# Reading the interface between a minibinder and riboflavin kinase

The target is riboflavin kinase from the Patescibacteria group: MKNKRDFWYQDKIVHGGGGGRTIGFPTINLNQKPFINHLKEGVYSAKVKYLSKVYLGTLYFGPRLINKETKPILEIHILDFDKDIYGETVEFKIGQYIREVKKFESLESLKRQIKKDVEKIRSL

The starting design is a 68-residue minibinder: EPPGMLKYSPAERALARRMIRAARKEMAKNPDPTDQKILQELIDAIQKGEPFWEVLWMAWFLIGVEFL

A model of the two together, with the target as the first chain:
Amino acid sequence: MKNKRDFWYQDKIVHGGGGGRTIGFPTINLNQKPFINHLKEGVYSAKVKYLSKVYLGTLYFGPRLINKETKPILEIHILDFDKDIYGETVEFKIGQYIREVKKFESLESLKRQIKKDVEKIRSL
Amino acid sequence: EPPGMLKYSPAERALARRMIRAARKEMAKNPDPTDQKILQELIDAIQKGEPFWEVLWMAWFLIGVEFL
């Protein structure tokens, strides 16, 4: 099924914990409530629009891989991005489904999978 | 402080310490041996000074960004 590629979601960026404004990191937490029961858990390509520029992203919707007691999270890792956008509003699009949630036996296997995900996303 | 972490900027080191604390907190409550092994490997990678964006991304997938 083809997703709604012209559909841009809008969300305000928050960090966890309360310490993050001194460091710009490319990972953003987004409001998962609209997607619970509506989006298949897994890894997706994404696009993030900020200040008239569009960046590629790796979107994750699902449980934490290890801390499984938390509710599903919606997070985007923005590629080639180093700005702190805490408290700002961004637009994002959910793109192609890349893979389902996986368990990993080692940190090295996780690292290899992240690399594969990014390579696939950049090739789309 | 582990010598490998001197490769990180002061701000990155502060966050790396938070990542290590979060990983240890999860290890203390998580009995799964595979999860414990992976969390220890993450701690080791941070302490060796592996590229900061890589360890941050892996911590993101494993335990989240609540340490930010």

The site spans target strands carrying Thr27, Tyr60, Glu75 and His77, a helix carrying Leu107, Leu110, Lys111 and Ile114, and loops around Phe25, Ile66 and Glu105. The binder meets it mainly through helices 3 and 4, with help from helix 2 and its tail.

Every structure and binding effect here is a computed prediction, not a measurement. Each variant is compared with the baseline, the best design so far.

## Helices 3 and 4 and the tail

After D35V, does the binder hold the target more or less avidly?

Result: Apparently neither; predicted binding looks unchanged. Asp35 in binder helix 3 rests against target Ile66, and valine does the same. A backbone hydrogen bond between binder Leu62 and that isoleucine drops out. The greasier side chain brings no net benefit, so Asp35 stays.

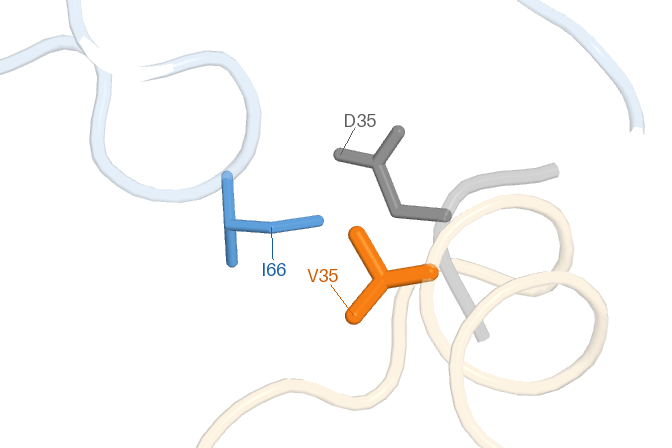
D35V beside target Ile66, with the old side chain in gray, the new one in orange and the target in blue. Only one of the repeated predictions is pictured each time, with dashes for its possible hydrogen bonds; the discussion ignores those that don't recur across predictions.

Is W60I bad news for binding?

Result: No, the prediction is good news. In binder helix 4, Trp60 touches target Thr27 and Glu75 and hydrogen-bonds to Glu75 and, through the backbone, Arg64. Isoleucine gives up those bonds, keeps Thr27 and reaches target Phe25. A compact, branched hydrophobe may fit this surface more easily than a bulky indole. W60I joins the baseline.

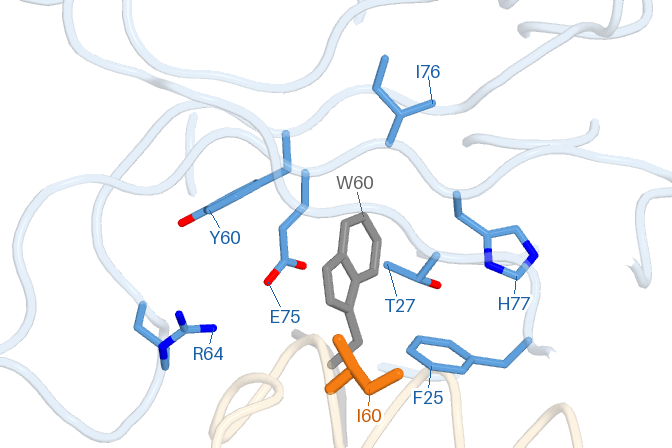
W60I among target Phe25, Thr27, Arg64 and Glu75.

Is binding increased, decreased or unchanged by G64D?

Result: Unchanged, in the model. Gly64 in the binder's tail only grazes target Arg64, whereas aspartate lies against it and adds a backbone hydrogen bond to target Asn67. Elsewhere, target Phe25 gains binder Leu15 but loses Ile60 and Leu68, so the changes may cancel. Gly64 stays.

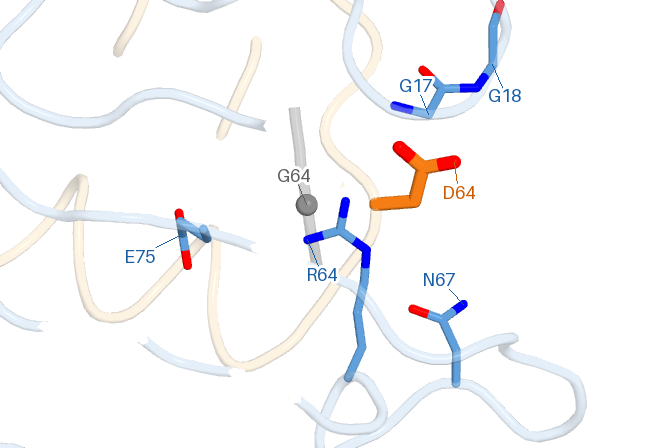
G64D near target Arg64 and Asn67.

How, does I38G change binding?

Result: It sharply erodes predicted binding. Ile38 in binder helix 3 nestles against target Glu105, Ser106 and Leu107, while glycine merely brushes Phe104. Binder Lys37, Glu41 and Leu42 also lose contacts along that stretch. Removing the side chain probably leaves a gap, and glycine may loosen the helix too. Ile38 stays.

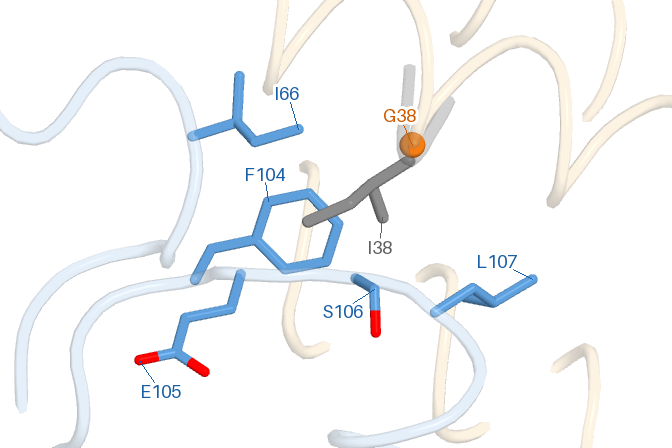
I38G beside target Phe104, Glu105, Ser106 and Leu107.

Is the E66D variant a stronger binder?

Result: No, it is predicted to bind about as well. Neither acid at this position in the binder's tail makes lasting contact with the target, which may be why shortening it matters little. The baseline keeps Glu66.

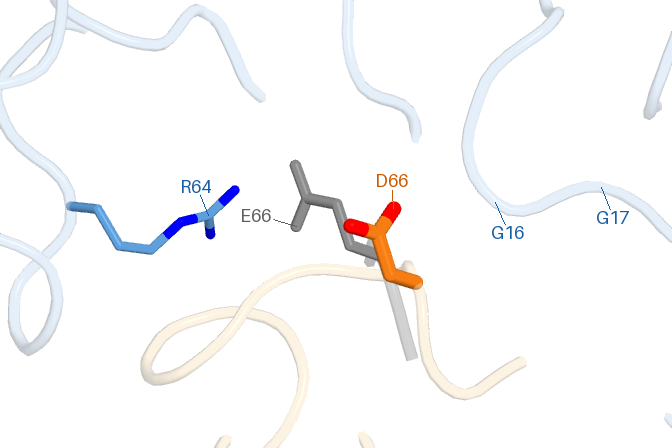
E66D with target Gly16, Gly17 and Arg64.

## The target's strands and their neighbors

Does W57H make the binder grip more or less avidly?

Result: Neither, the prediction suggests. Trp57 in binder helix 4 touches target Thr58, His77, Ile114 and Val118, and histidine retains only His77. A new salt bridge from binder Glu26 to target Arg64 might compensate, though the contacts do not settle this. Trp57 stays.

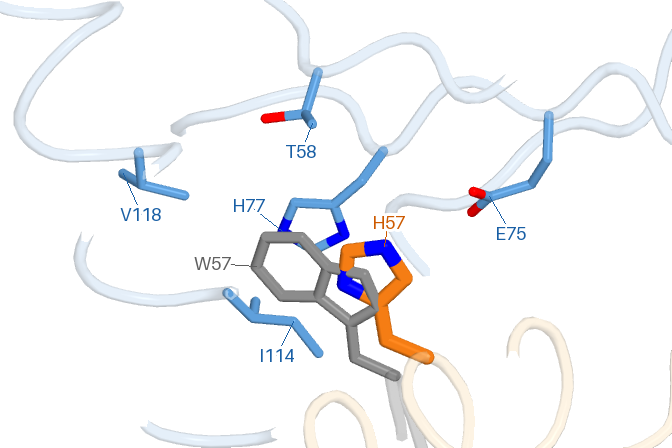
W57H facing target Thr58, His77, Ile114 and Val118.

Does F61L spell bad news for binding?

Result: No, it is good news, with better predicted binding. Phe61 in binder helix 4 sits against target Tyr60, Leu65 and Leu110. Leucine keeps Tyr60, reaches target Ile114 and restores a backbone hydrogen bond with Leu65 seen in the starting design. The salt bridge from binder Glu26 to target Arg64 also appears. A smaller, still hydrophobic side chain may let the helix settle more comfortably. The baseline now carries W60I/F61L.

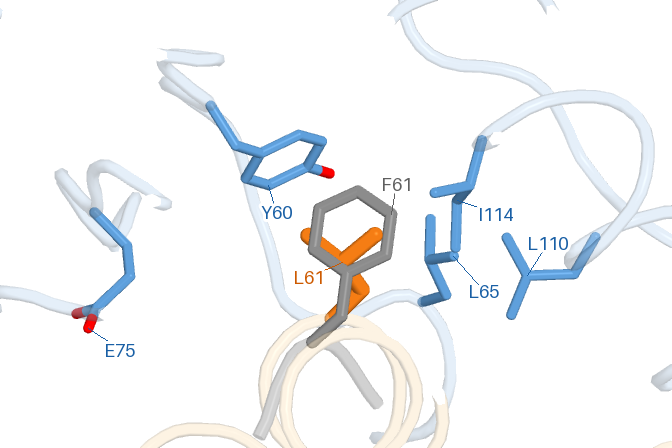
F61L among target Tyr60, Leu65, Leu110 and Ile114.

Does L15E leave binding increased, decreased or unchanged?

Result: Unchanged, as computed. Leu15 in binder helix 2 touches target Phe25, while glutamate leans on target Ile23 instead. Tolerance of a charge suggests a partly exposed position at the rim. Leu15 stays.

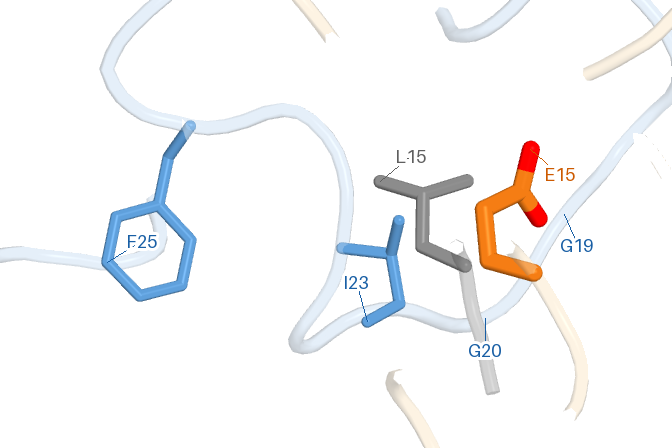
L15E near target Ile23 and Phe25.

What, briefly, does V65R do to binding?

Result: It leaves predicted binding as is. Val65 in the binder's tail touches target Asn29. Arginine keeps that contact, hydrogen-bonds to target Thr27 and forms a salt bridge with Glu75. The cost of ordering a long side chain and stripping away its water may offset those bonds. Val65 stays.

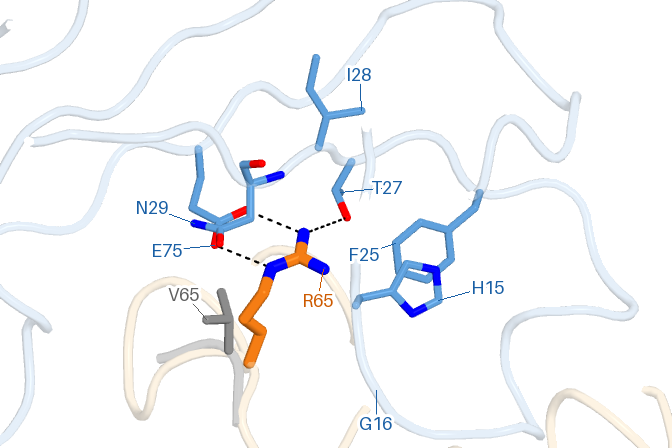
V65R with target Thr27, Asn29 and Glu75.

On the W60I/F61L baseline, does W57H make a stronger binder?

Result: No, modelled binding is about the same. Binder Trp57 now spreads across target Thr27, Thr58, Tyr60, Glu75, Ile76, His77 and Ile114. Histidine keeps just His77 and Ile114, while binder Glu54 gains a salt bridge to target Lys111. On both backgrounds, the large ring seems less essential than its footprint implies. Trp57 stays.

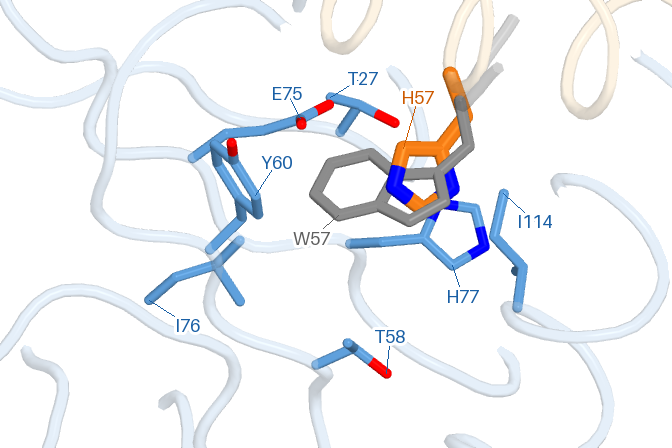
W57H among target Thr27, Tyr60, Glu75, His77 and Ile114.

## Around the target's Ile66 loop and Lys111 helix

After G64Q, is the target bound more or less avidly?

Result: Apparently neither, going by the prediction. Unlike the binder's glycine, glutamine settles against target Arg64 and makes a backbone hydrogen bond to Asn67, much as aspartate does. Neighboring backbone bonds form too, but binder Glu26 loses its salt bridge to Arg64, perhaps evening the trade. Gly64 stays.

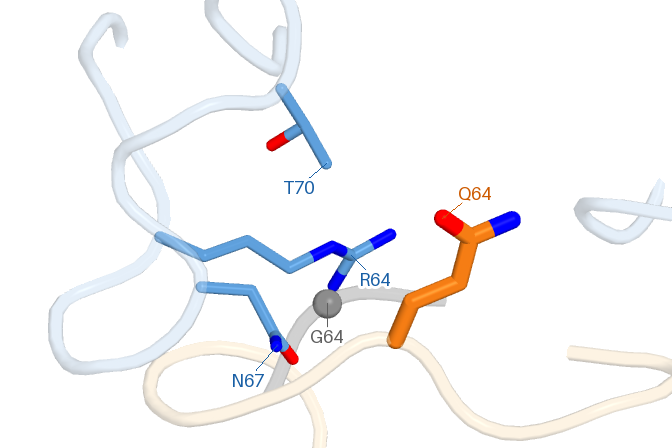
G64Q beside target Arg64, Asn67 and Thr70.

Is E54Q bad news for the binder's hold?

Result: No, the predicted effect is neither good nor bad. Glu54 in binder helix 4 only skims target Lys111 and Lys115, and glutamine rests against Lys111. With no steady salt bridge in the baseline, the charge probably contributes little. Glu54 stays.

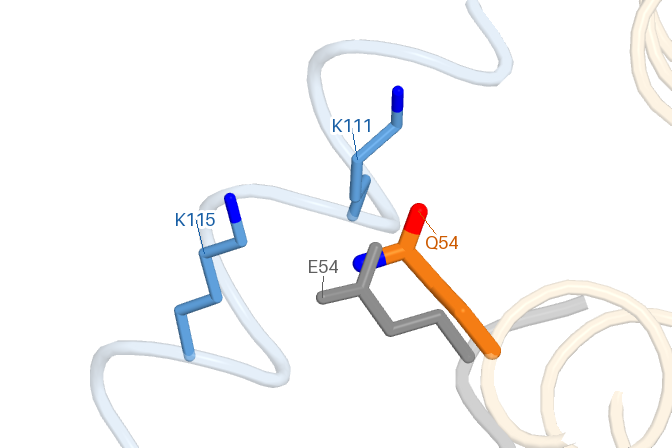
E54Q near target Lys111 and Lys115.

Should binding with L39I be classed as increased, decreased or unchanged?

Result: Unchanged, by prediction. Leucine and isoleucine at this spot in binder helix 3 both meet target Ile66, which seems to accept either hydrophobic shape. Leu39 stays.

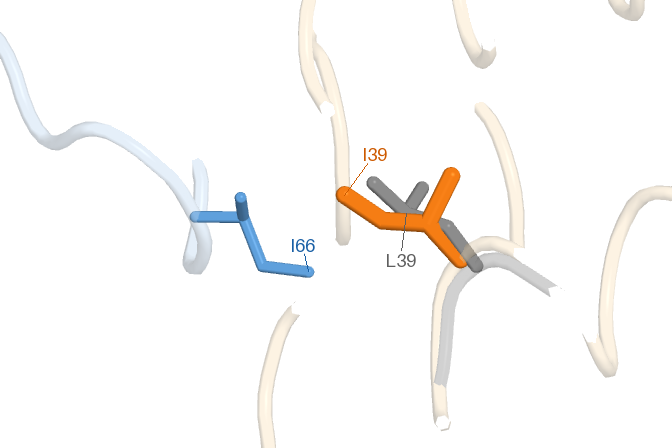
L39I beside target Ile66.

In short, how does V65T alter binding?

Result: It leaves computed binding where it is. Valine's contact with target Asn29 fades to threonine's glancing approach to Asn29 and Glu75. Together with the arginine variant, this suggests the position bears little load. The binder keeps Val65.

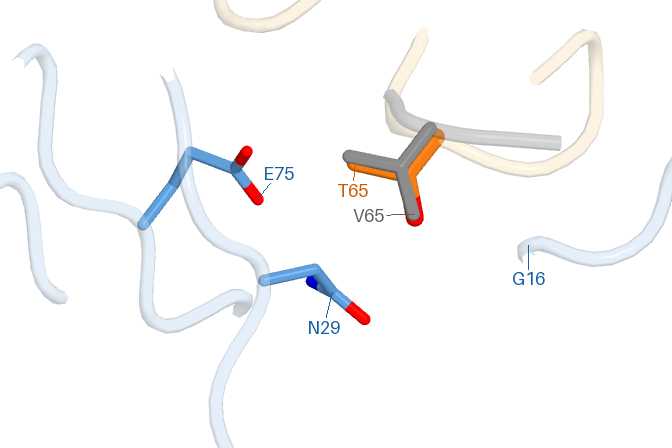
V65T with target Gly16, Asn29 and Glu75.

Is the L62K variant a stronger binder?

Result: No, it is predicted to be far weaker. Leu62 in binder helix 4 tucks against target Leu65, Ile66 and Leu110 and shares a backbone hydrogen bond with Ile66. Lysine retains only Leu65, hydrogen-bonding to its backbone, and binder Leu61 loses target Ile114. Placing a charge in this oily cluster probably costs much more than the new polar contacts repay. Leu62 stays.

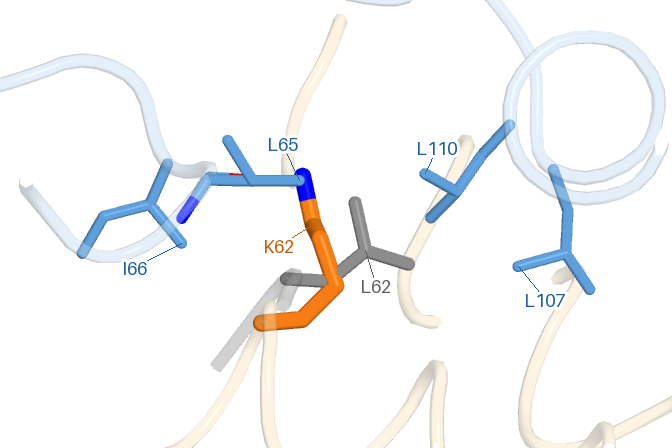
L62K among target Leu65, Ile66, Leu107 and Leu110.

## Beside the target's Phe25 loop

With W53D, does the binder attach more or less avidly?

Result: Neither, it seems; modelled binding holds steady. Trp53 in binder helix 4 touches target His77, whereas aspartate touches target Pro26. That so drastic a swap is tolerated suggests a peripheral position. Trp53 stays.

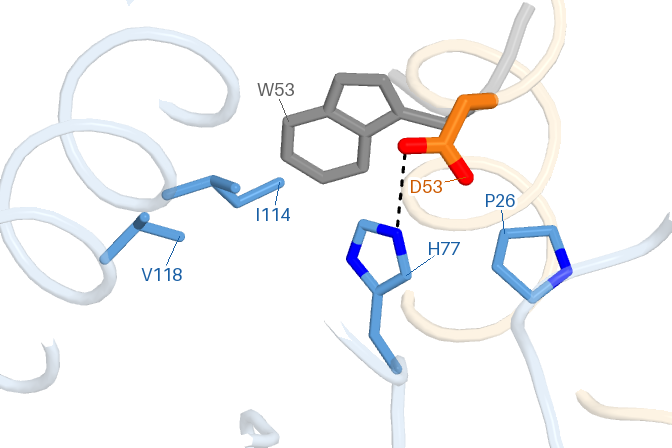
W53D near target Pro26 and His77.

Is E12V bad news for binding?

Result: No, it is neither good nor bad in the prediction. Glu12 in binder helix 2 lies against target Phe25, while valine finds no lasting partner. Several other neutral variants also lose this contact, so it appears dispensable. Glu12 stays.

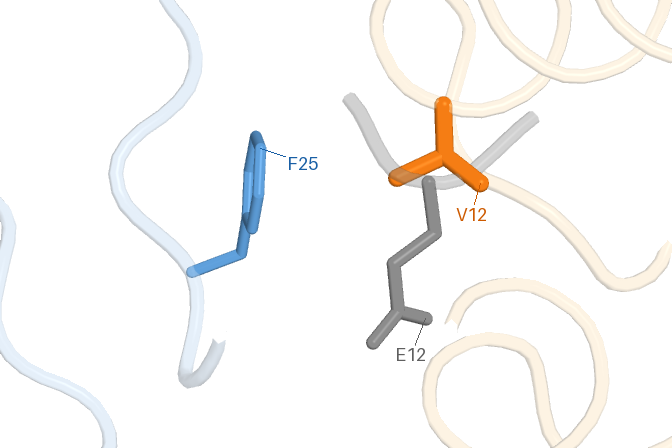
E12V with target Phe25.

## The whole interface

The best design is W60I/F61L, predicted to bind far better than the start, with a confidently modelled interface.

Its sequence is: EPPGMLKYSPAERALARRMIRAARKEMAKNPDPTDQKILQELIDAIQKGEPFWEVLWMAILLIGVEFL

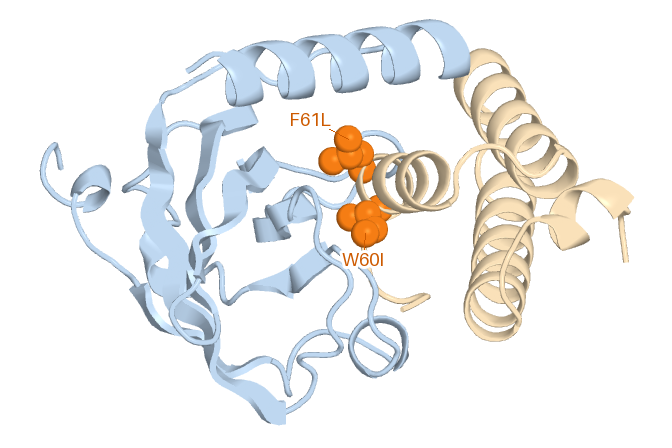
The final complex, with the target in pale blue, the binder in pale orange and the W60I/F61L side chains as orange spheres.

For this target, the predictions favor a core of medium-sized aliphatic side chains. Binder Ile38 against target Glu105 and Ser106, and binder Leu62 against target Leu65, Ile66 and Leu110, appear to carry the interface. Avoid stripping the first down to glycine or putting lysine at the second. At binder positions 60 and 61, isoleucine and leucine are favored over the larger aromatics, facing target Thr27 and Glu75, and Tyr60 and Ile114, respectively.

Binder positions 12, 15, 35, 39, 53, 54, 57 and 64 to 66 accept the substitutions tried without predicted gain, even where new hydrogen bonds or salt bridges form. What the predictions reward is a well-fitted hydrophobic face on helices 3 and 4.